The target is a DUF1273 domain-containing protein from an unclassified Pseudoflavonifractor.

Target sequence: MSDFSSVESKVEQLISTLLTHHQHVDFLVGRNGDFDLLVTAAIKRWQSQTHSDACSLIWMLPYPTAELQTHLFDFEAYYDDIEVCQTAAQAHPKQAFQIRNREMVERSNLVVFYVAHSHGGAYQTLCYARKRGKALVNLAFPE

Starting nanobody, numbered sequentially along the chain: QVQLQESGGGLVQAGGSLRLSCAASGNVSIRGIVGWYRQAPGKEREFVAAILRKDDGVYADSVKGRFTISRDNAKNTVYLQMNSLKPEDTAVYYCASGGYTYWGQGTQVTVSS

Co-folded model of the target and the binder:
């Protein structure tokens, strides 16, 4: 992600808009790249500044990872919940992240992407969301 | 005052089984993440298993398939079922909750060959 500050501003605006229009928002996130971490940090900043429980930050994993094991209680303190996608955990490792991503799409009312290229796992997930008719926003360009 | 209490350790032959318990008392809850750790003499404490808030189990590679973690909220207790025990599993086993705030006193597991 080449323009952290611009993307961060878009994410902060999106968070503010969602929490203005909804009494509670569940944010289902991963930890699989800079965008995931940027979004997660923005949500945490909002929670800290407002002291509100109007949103929940939920980390969904495709399977228990070494990162989780190493930092177990640090993550417990950071996230409001940590979930393992059981379907992904039972699948072949090469497919696990895609299966987890599809489950996140299926659970969501709105899917937020940063996809600048027509290839890769995030692009495949965006295509899946479109095929499923999910509301979506791609912050890589205005559309 | 002891807020987490491990029990169920002992001496067992290789290939045997033990069930450890981590009972919480007072104001300590086991409804969040609870972890099991172990420490052998002269070694650092190492992660064994944890149970997540929604009861998913997380396991170190060395114990996957042999150990099972579970929770009984009514009894305020977390269990570690240890099957197919090996001499390498010999250690003092500790449970922890509350972000490392609460630790038990440990229970010795000794696996003889």
């Amino acid at each position: 992600m080449s323009d952290f500050s611009s993307v961060e501003s878009k994410v902060e605006q999106l968070i503010s808009t969602l929490l203005t229009h909804h009494q509670h928002v569940d944010f289902l996130v991963g930890r699989n790249g800079d965008f995931d971490l940027l979004v997660t940090a923005a949500i945490k900043r909002w929670q800290s500044q407002t002291h509100s429980d109007a949103c929940s930050l939920i980390w969904m994993l495709p399977y228990p990872t070494a990162e989780l094991q190493t930092h177990l209680f640090d993550f417990e303190a950071y996230y409001d919940d940590i979930e393992v996608c059981q379907t992904a955990a039972q699948a072949h490792p090469k497919q696990a992240f895609q299966i987890r991503n599809r489950e996140m799409v299926e659970r969501s009312n709105l899917v937020v992407f940063y996809v600048a290229h027509s290839h890769g796992g995030a692009y495949q997930t965006l295509c899946y969301a479109r095929k499923r008719g999910k509301a979506l926003v791609n912050l890589a360009f205005p559309e | 005052q002891v807020q987490l209490q491990e029990s169920g350790g002992g001496l067992v032959q290789a290939g045997g089984s033990l069930r450890l318990s981590c009972a919480a008392s007072g104001n300590v809850s086991i409804r969040g993440i609870v972890g099991w750790y172990r420490q052998a003499p002269g070694k650092e404490r190492e992660f064994v298993a944890a149970i997540l808030r929604k009861d998913d189990g997380v396991y170190a590679d060395s114990v996957k398939g042999r150990f099972t973690i579970s929770r009984d909220n009514a009894k305020n207790t977390v269990y570690l079922q240890m099957n197919s025990l090996k001499p390498e599993d010999t250690a003092v086993y500790y449970c922890a909750s509350g972000g490392y705030t609460y630790w038990g006193q440990g229970t010795q597991v000794t696996v003889s060959s």

All structures and binding effects described here are computed predictions, not measurements.

## Variant 1: A50Y and D56Q

Together, A50Y and D56Q in CDR2 are predicted to destabilize the complex. In the starting design, which remains the baseline, Ala50 rests against target Leu72, while Asp56 touches target Val84 and hydrogen bonds to Gln86. The variant has no reliably modelled binding position, so its contacts cannot explain the decline.

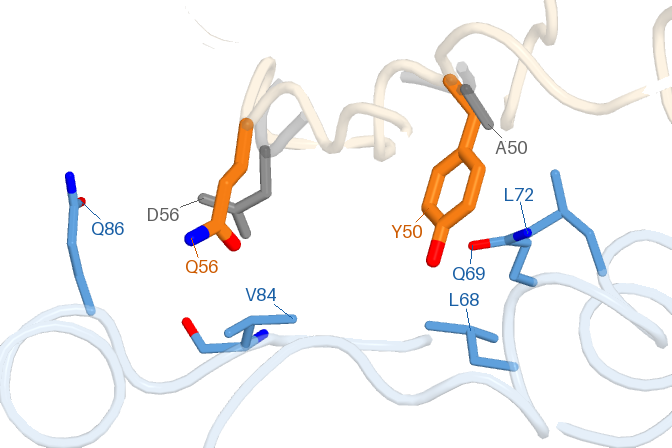
A50Y and D56Q, with old side chains gray, new ones orange, and target residues including Leu72, Val84 and Gln86 blue. The close-ups each come from a single predicted structure, whose polar contacts are dashed; the discussion ignores those that don't recur across predictions.

## Variant 2: V58I and G99S

With V58I and G99S, predicted binding is greatly improved. In CDR2, Val58 meets target Pro64 and Gln69, whereas Ile58 meets Pro64 and Leu68, a plausibly better hydrophobic match. In CDR3, Gly99 grazes the target and Ser99 makes no lasting contact. Binder Ala50 and Tyr100 lose their packing. The contacts point toward Ile58, but neither substitution is isolated. Both enter the baseline.

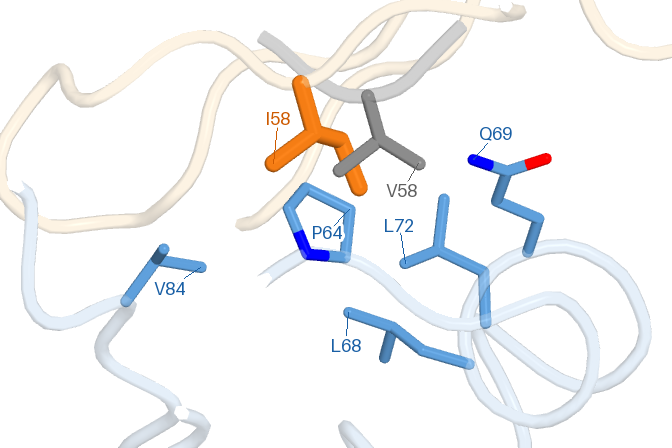
V58I beside target Pro64, Leu68 and Gln69.

## Variant 3: G32R and A96W

G32R and A96W sharply reduce predicted binding. In the baseline, Gly32 in CDR1 brushes target Glu76, and Ala96 in CDR3 lies against target Phe73. The much larger replacements may crowd this helix, although the variant's placement is too uncertain to tell.

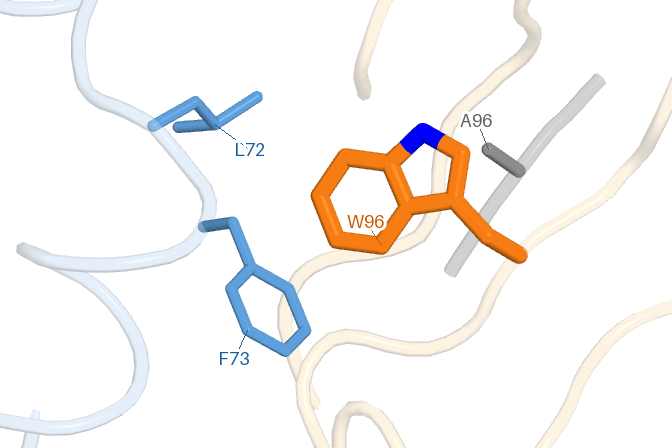
A96W with target Leu72 and Phe73.

## Variant 4: R53K and D56Y

The CDR2 pair R53K and D56Y is predicted to stabilize the complex. Lys53 keeps the arginine's contact with target Asp81 but gives up its salt bridge to Glu76. Asp56 only skims target Val84 and Gln86 in this baseline, while Tyr56 lies against them and reaches Pro64. Aromatic packing on this largely nonpolar patch may outweigh the lost charge pair. Both substitutions are carried forward.

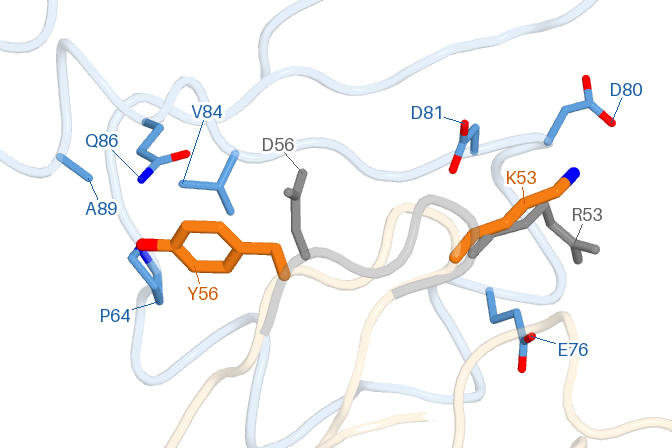
R53K and D56Y among target Pro64, Glu76, Asp81, Val84 and Gln86.

## Variant 5: I33V and Y56D

Combining I33V with Y56D greatly reduces predicted binding. In CDR1, Val33 preserves the isoleucine's packing against target Leu72, Phe73 and Glu76, along with its backbone hydrogen bond to Glu76. Asp56 hydrogen bonds to target Gln86 but abandons Pro64 and Val84, which seems the likelier cost.

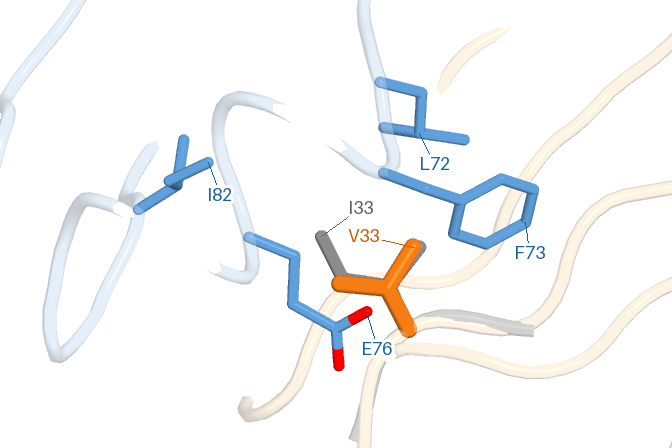
I33V near target Leu72, Phe73, Glu76 and Ile82.

## Variant 6: A96M and T101R

When CDR3 takes A96M and T101R, predicted binding is improved. Met96 contacts target Phe73 as alanine did, but offers a longer, flexible nonpolar chain. Thr101 has no persistent partner, whereas Arg101 leans on target Phe73 and forms a salt bridge with Asp74. Arginine's long stem and positive tip plausibly suit an aromatic ring beside an acid. The pair joins the baseline.

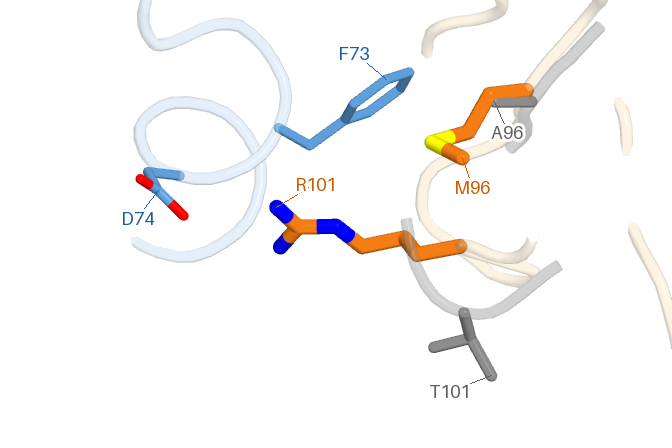
A96M and T101R with target Phe73 and Asp74.

## Variant 7: K54N and I58N

K54N and I58N are predicted to destabilize the complex strongly. Lys54 in CDR2 forms salt bridges with Asp81 and Glu83 on a target strand, while neutral Asn54 finds no regular partner. Asn58 retains target Pro64 but trades Leu68 packing for a hydrogen bond to Gln69. Lost charge pairing and lost hydrophobic contact could both contribute.

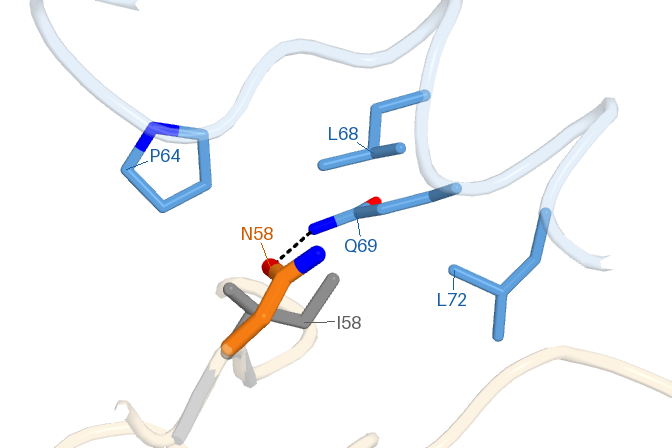
I58N next to target Pro64, Leu68 and Gln69.

## Variant 8: I33Q and Y56H

After I33Q and Y56H, predicted binding is much reduced. Baseline Ile33 covers target Leu72 and Phe73, and Tyr56 covers target Pro64 and Val84. More polar side chains may suit these surfaces poorly, but no dependable model of the complex emerges to confirm it.

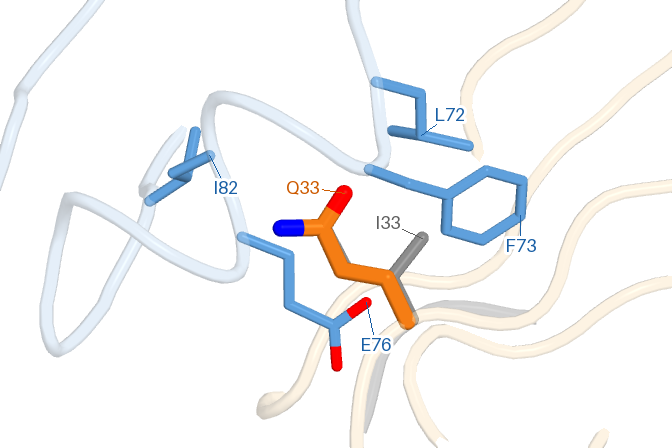
I33Q with target Leu72, Phe73 and Glu76.

## Variant 9: I33S and G98A

Pairing I33S with G98A brings a large reduction in predicted binding. Ser33 still touches target Glu76 but loses Leu72, Phe73 and the backbone hydrogen bond. In CDR3, Ala98 presses against target Phe73 and Glu76, which glycine only grazed. The packing of framework Tyr37 against target Phe73 and the salt bridges of binder Lys54 also disappear, suggesting a disturbance that spreads across the interface.

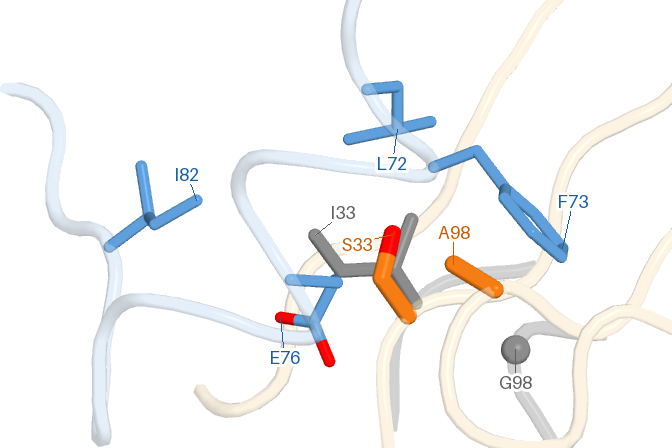
I33S and G98A beside target Leu72, Phe73 and Glu76.

## Variant 10: G35D and K54E

G35D and K54E are predicted to destabilize the complex severely. The variant cannot be placed with confidence, but the baseline suggests reasons. Glu54 would bring negative charge to target Asp81 and Glu83, and Asp35 in CDR1 would put a carboxylate where glycine just reaches target Phe73.

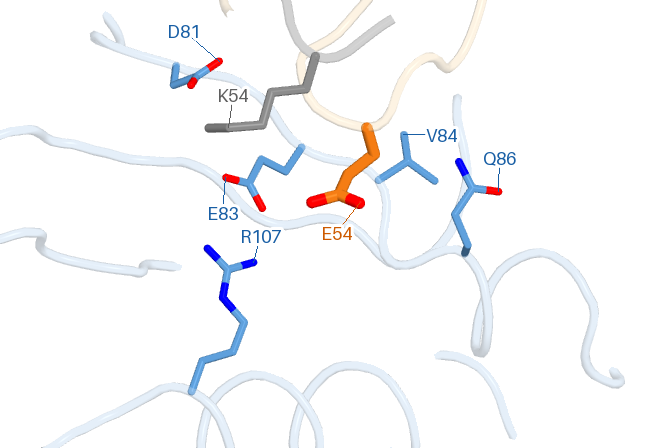
K54E near target Asp81, Glu83 and Arg107.

## Variant 11: I33A and G98E

With I33A and G98E, predicted binding is greatly reduced. Ala33 keeps the isoleucine's packing partners but not its backbone hydrogen bond. Glu98 hydrogen bonds to the backbone of target Ala77, yet sits against Glu76, where repulsion is likely. Binder Tyr59 also loses its backbone hydrogen bond to target Gln69. New contacts from binder Ala50, Lys53 and Arg101 apparently do not compensate.

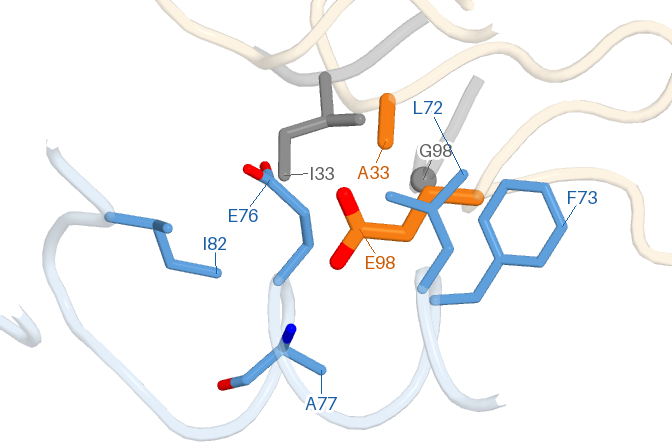
I33A and G98E with target Leu72, Phe73, Glu76 and Ala77.

## Variant 12: Y56F and G98L

Y56F and G98L leave predicted binding essentially unchanged. Phe56 holds target Pro64 and Val84 and adds Gln86 and Ala89. Leu98 settles against target Leu72, Phe73 and Glu76, and binder Ser99 and Arg101 gain polar contacts. However, Ile33 loses target Phe73 and its hydrogen bond to Glu76, and Lys54 loses its bridge to target Asp81. Gains and losses seem to cancel, and the baseline stands.

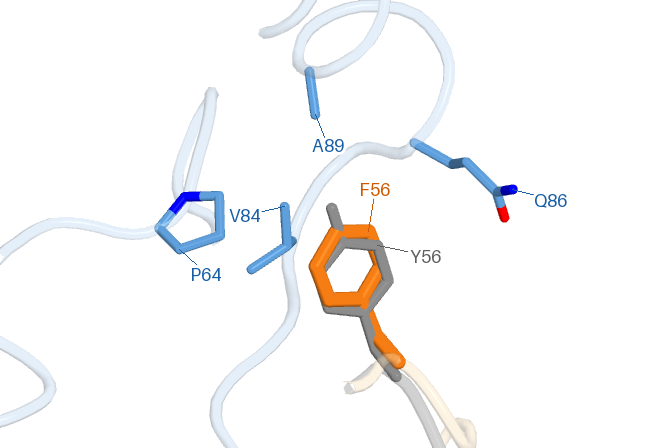
Y56F among target Pro64, Val84, Gln86 and Ala89.

## Variant 13: Y56D and R101S

Introducing Y56D and R101S reduces predicted binding. Asp56 again exchanges ring packing for a hydrogen bond to target Gln86, and short Ser101 no longer holds target Phe73 or Asp74. Either loss could account for the result.

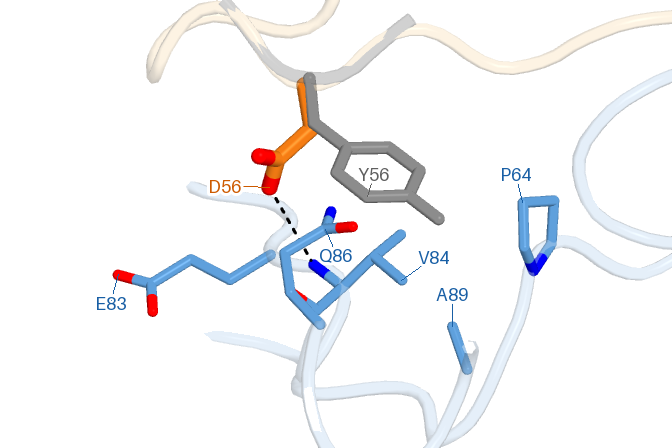
Y56D beside target Pro64, Val84 and Gln86.

## Variant 14: K53N and Y56F

K53N with Y56F is predicted to destabilize the complex. Asn53 hydrogen bonds to target Asp81 in place of the lysine's packing, removing a positive charge near an acidic stretch. Phe56 touches target Val84 and Gln86 but here misses Pro64. Its tolerance in variant 12 casts some suspicion on Asn53, though the different partner substitutions leave this unsettled.

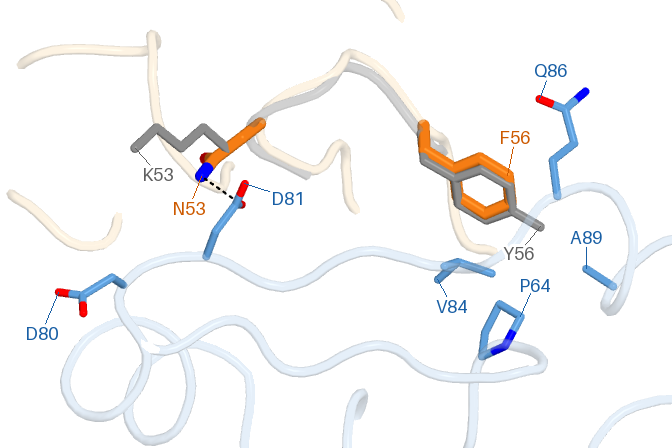
K53N and Y56F with target Pro64, Asp81, Val84 and Gln86.

## Variant 15: K54L and S97F

Under K54L and S97F, predicted binding is sharply reduced. Leucine cannot form the lysine's salt bridges with target Asp81 and Glu83, and phenylalanine adds bulk in CDR3 where Ser97 scarcely meets target Phe73. Without a trustworthy bound structure, these explanations remain tentative.

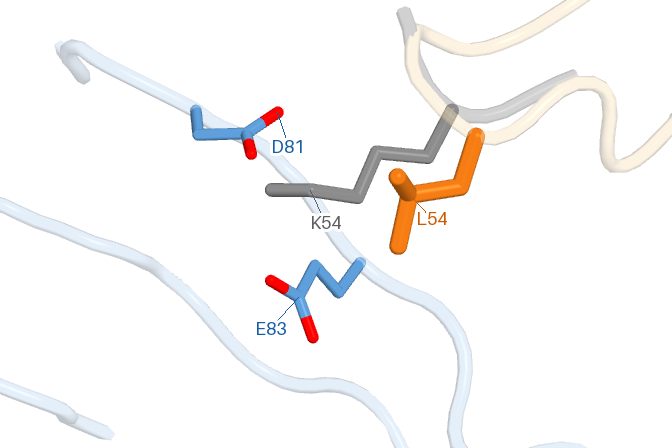
K54L next to target Asp81 and Glu83.

## Variant 16: Y59H and S97W

Y59H and S97W are predicted to destabilize the complex greatly. In CDR2, His59 only brushes target Gln69, losing the backbone hydrogen bond. Trp97 gains no stable contact. Binder Ile58 picks up target Gln69, but Arg101 lets go of target Phe73 and Asp74, perhaps because the bulky tryptophan reshapes CDR3.

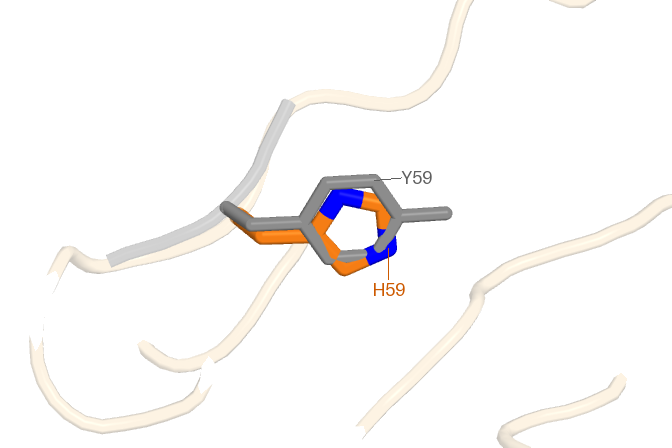
Y59H, with no target residue near enough to be drawn.

## Variant 17: I58Y and S97D

I58Y plus S97D gives reduced predicted binding. Tyr58 keeps target Pro64 and Leu68, and Asp97, like serine, hardly reaches target Phe73. Binder Tyr59 loses its hydrogen bond to target Gln69, while Lys53 gains one to the backbone of target Asp80. These small shifts do not clearly explain the decline.

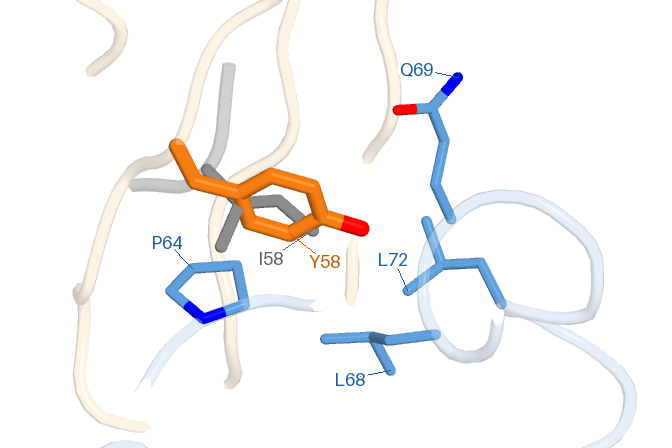
I58Y near target Pro64, Leu68 and Gln69.

## Variant 18: Y56D and G98E

With Y56D and G98E, predicted binding is strongly reduced. Asp56 hydrogen bonds to target Gln86 but leaves Pro64 and Val84, and Glu98 again lies against the like-charged target Glu76. Lost packing and repulsion probably outweigh a new hydrogen bond from Lys53 to the backbone of target Asp80.

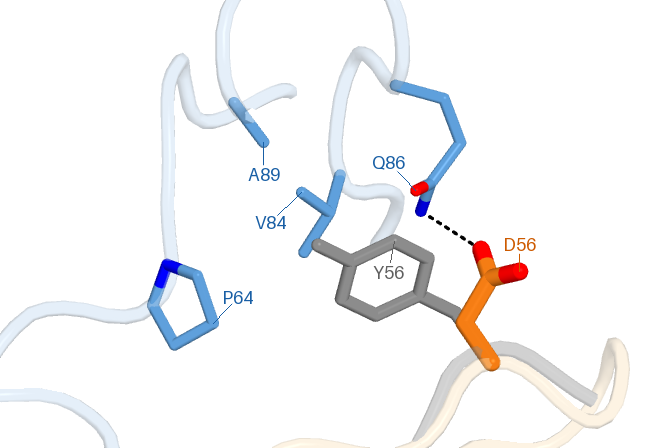
Y56D with target Pro64, Val84, Gln86 and Ala89.

## The resulting design

The best design is variant 6, which carries R53K, D56Y, V58I, A96M, G99S and T101R. Its predicted binding is greatly improved over the start, and its interface is modelled with confidence.

Final sequence: QVQLQESGGGLVQAGGSLRLSCAASGNVSIRGIVGWYRQAPGKEREFVAAILKKDYGIYADSVKGRFTISRDNAKNTVYLQMNSLKPEDTAVYYCMSGSYRYWGQGTQVTVSS

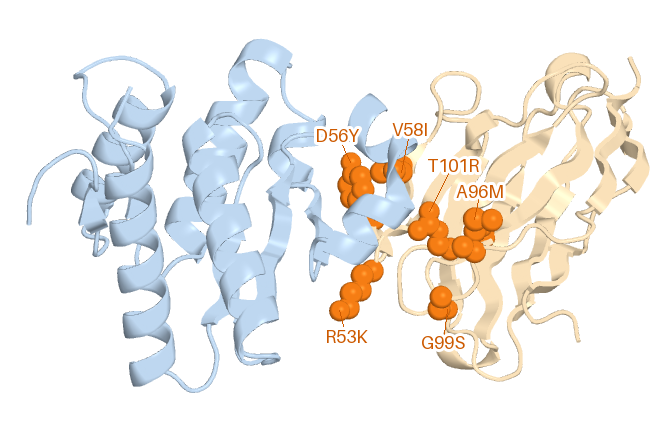
The whole final complex, with the target pale blue, the binder pale orange and side chains that differ from the start as orange spheres.

## What the predictions favor

Along the target helix bearing Leu72, Phe73 and Glu76, the predictions favor hydrophobic cover. Binder Ile33 supplies packing and a backbone hydrogen bond, Tyr37 and Met96 meet target Phe73, and Arg101 adds a positive charge beside target Asp74.

At the target strand, they favor a positive Lys54 facing target Asp81 and Glu83, despite nearby Arg107, with binder Leu52 and Lys53 packing alongside. Around target Pro64, they favor an aromatic residue at binder position 56, reaching target Val84, and isoleucine at 58, reaching target Leu68. Binder Phe47 and the Tyr59 backbone hold target Gln69.

The predictions argue against smaller or polar residues at binder position 33, loss of positive charge at 54, aspartate at 56, large aromatics at 97 and glutamate at 98. Because every substitution comes with a partner, these preferences are inferences, firmest where the same pattern recurs in different pairs.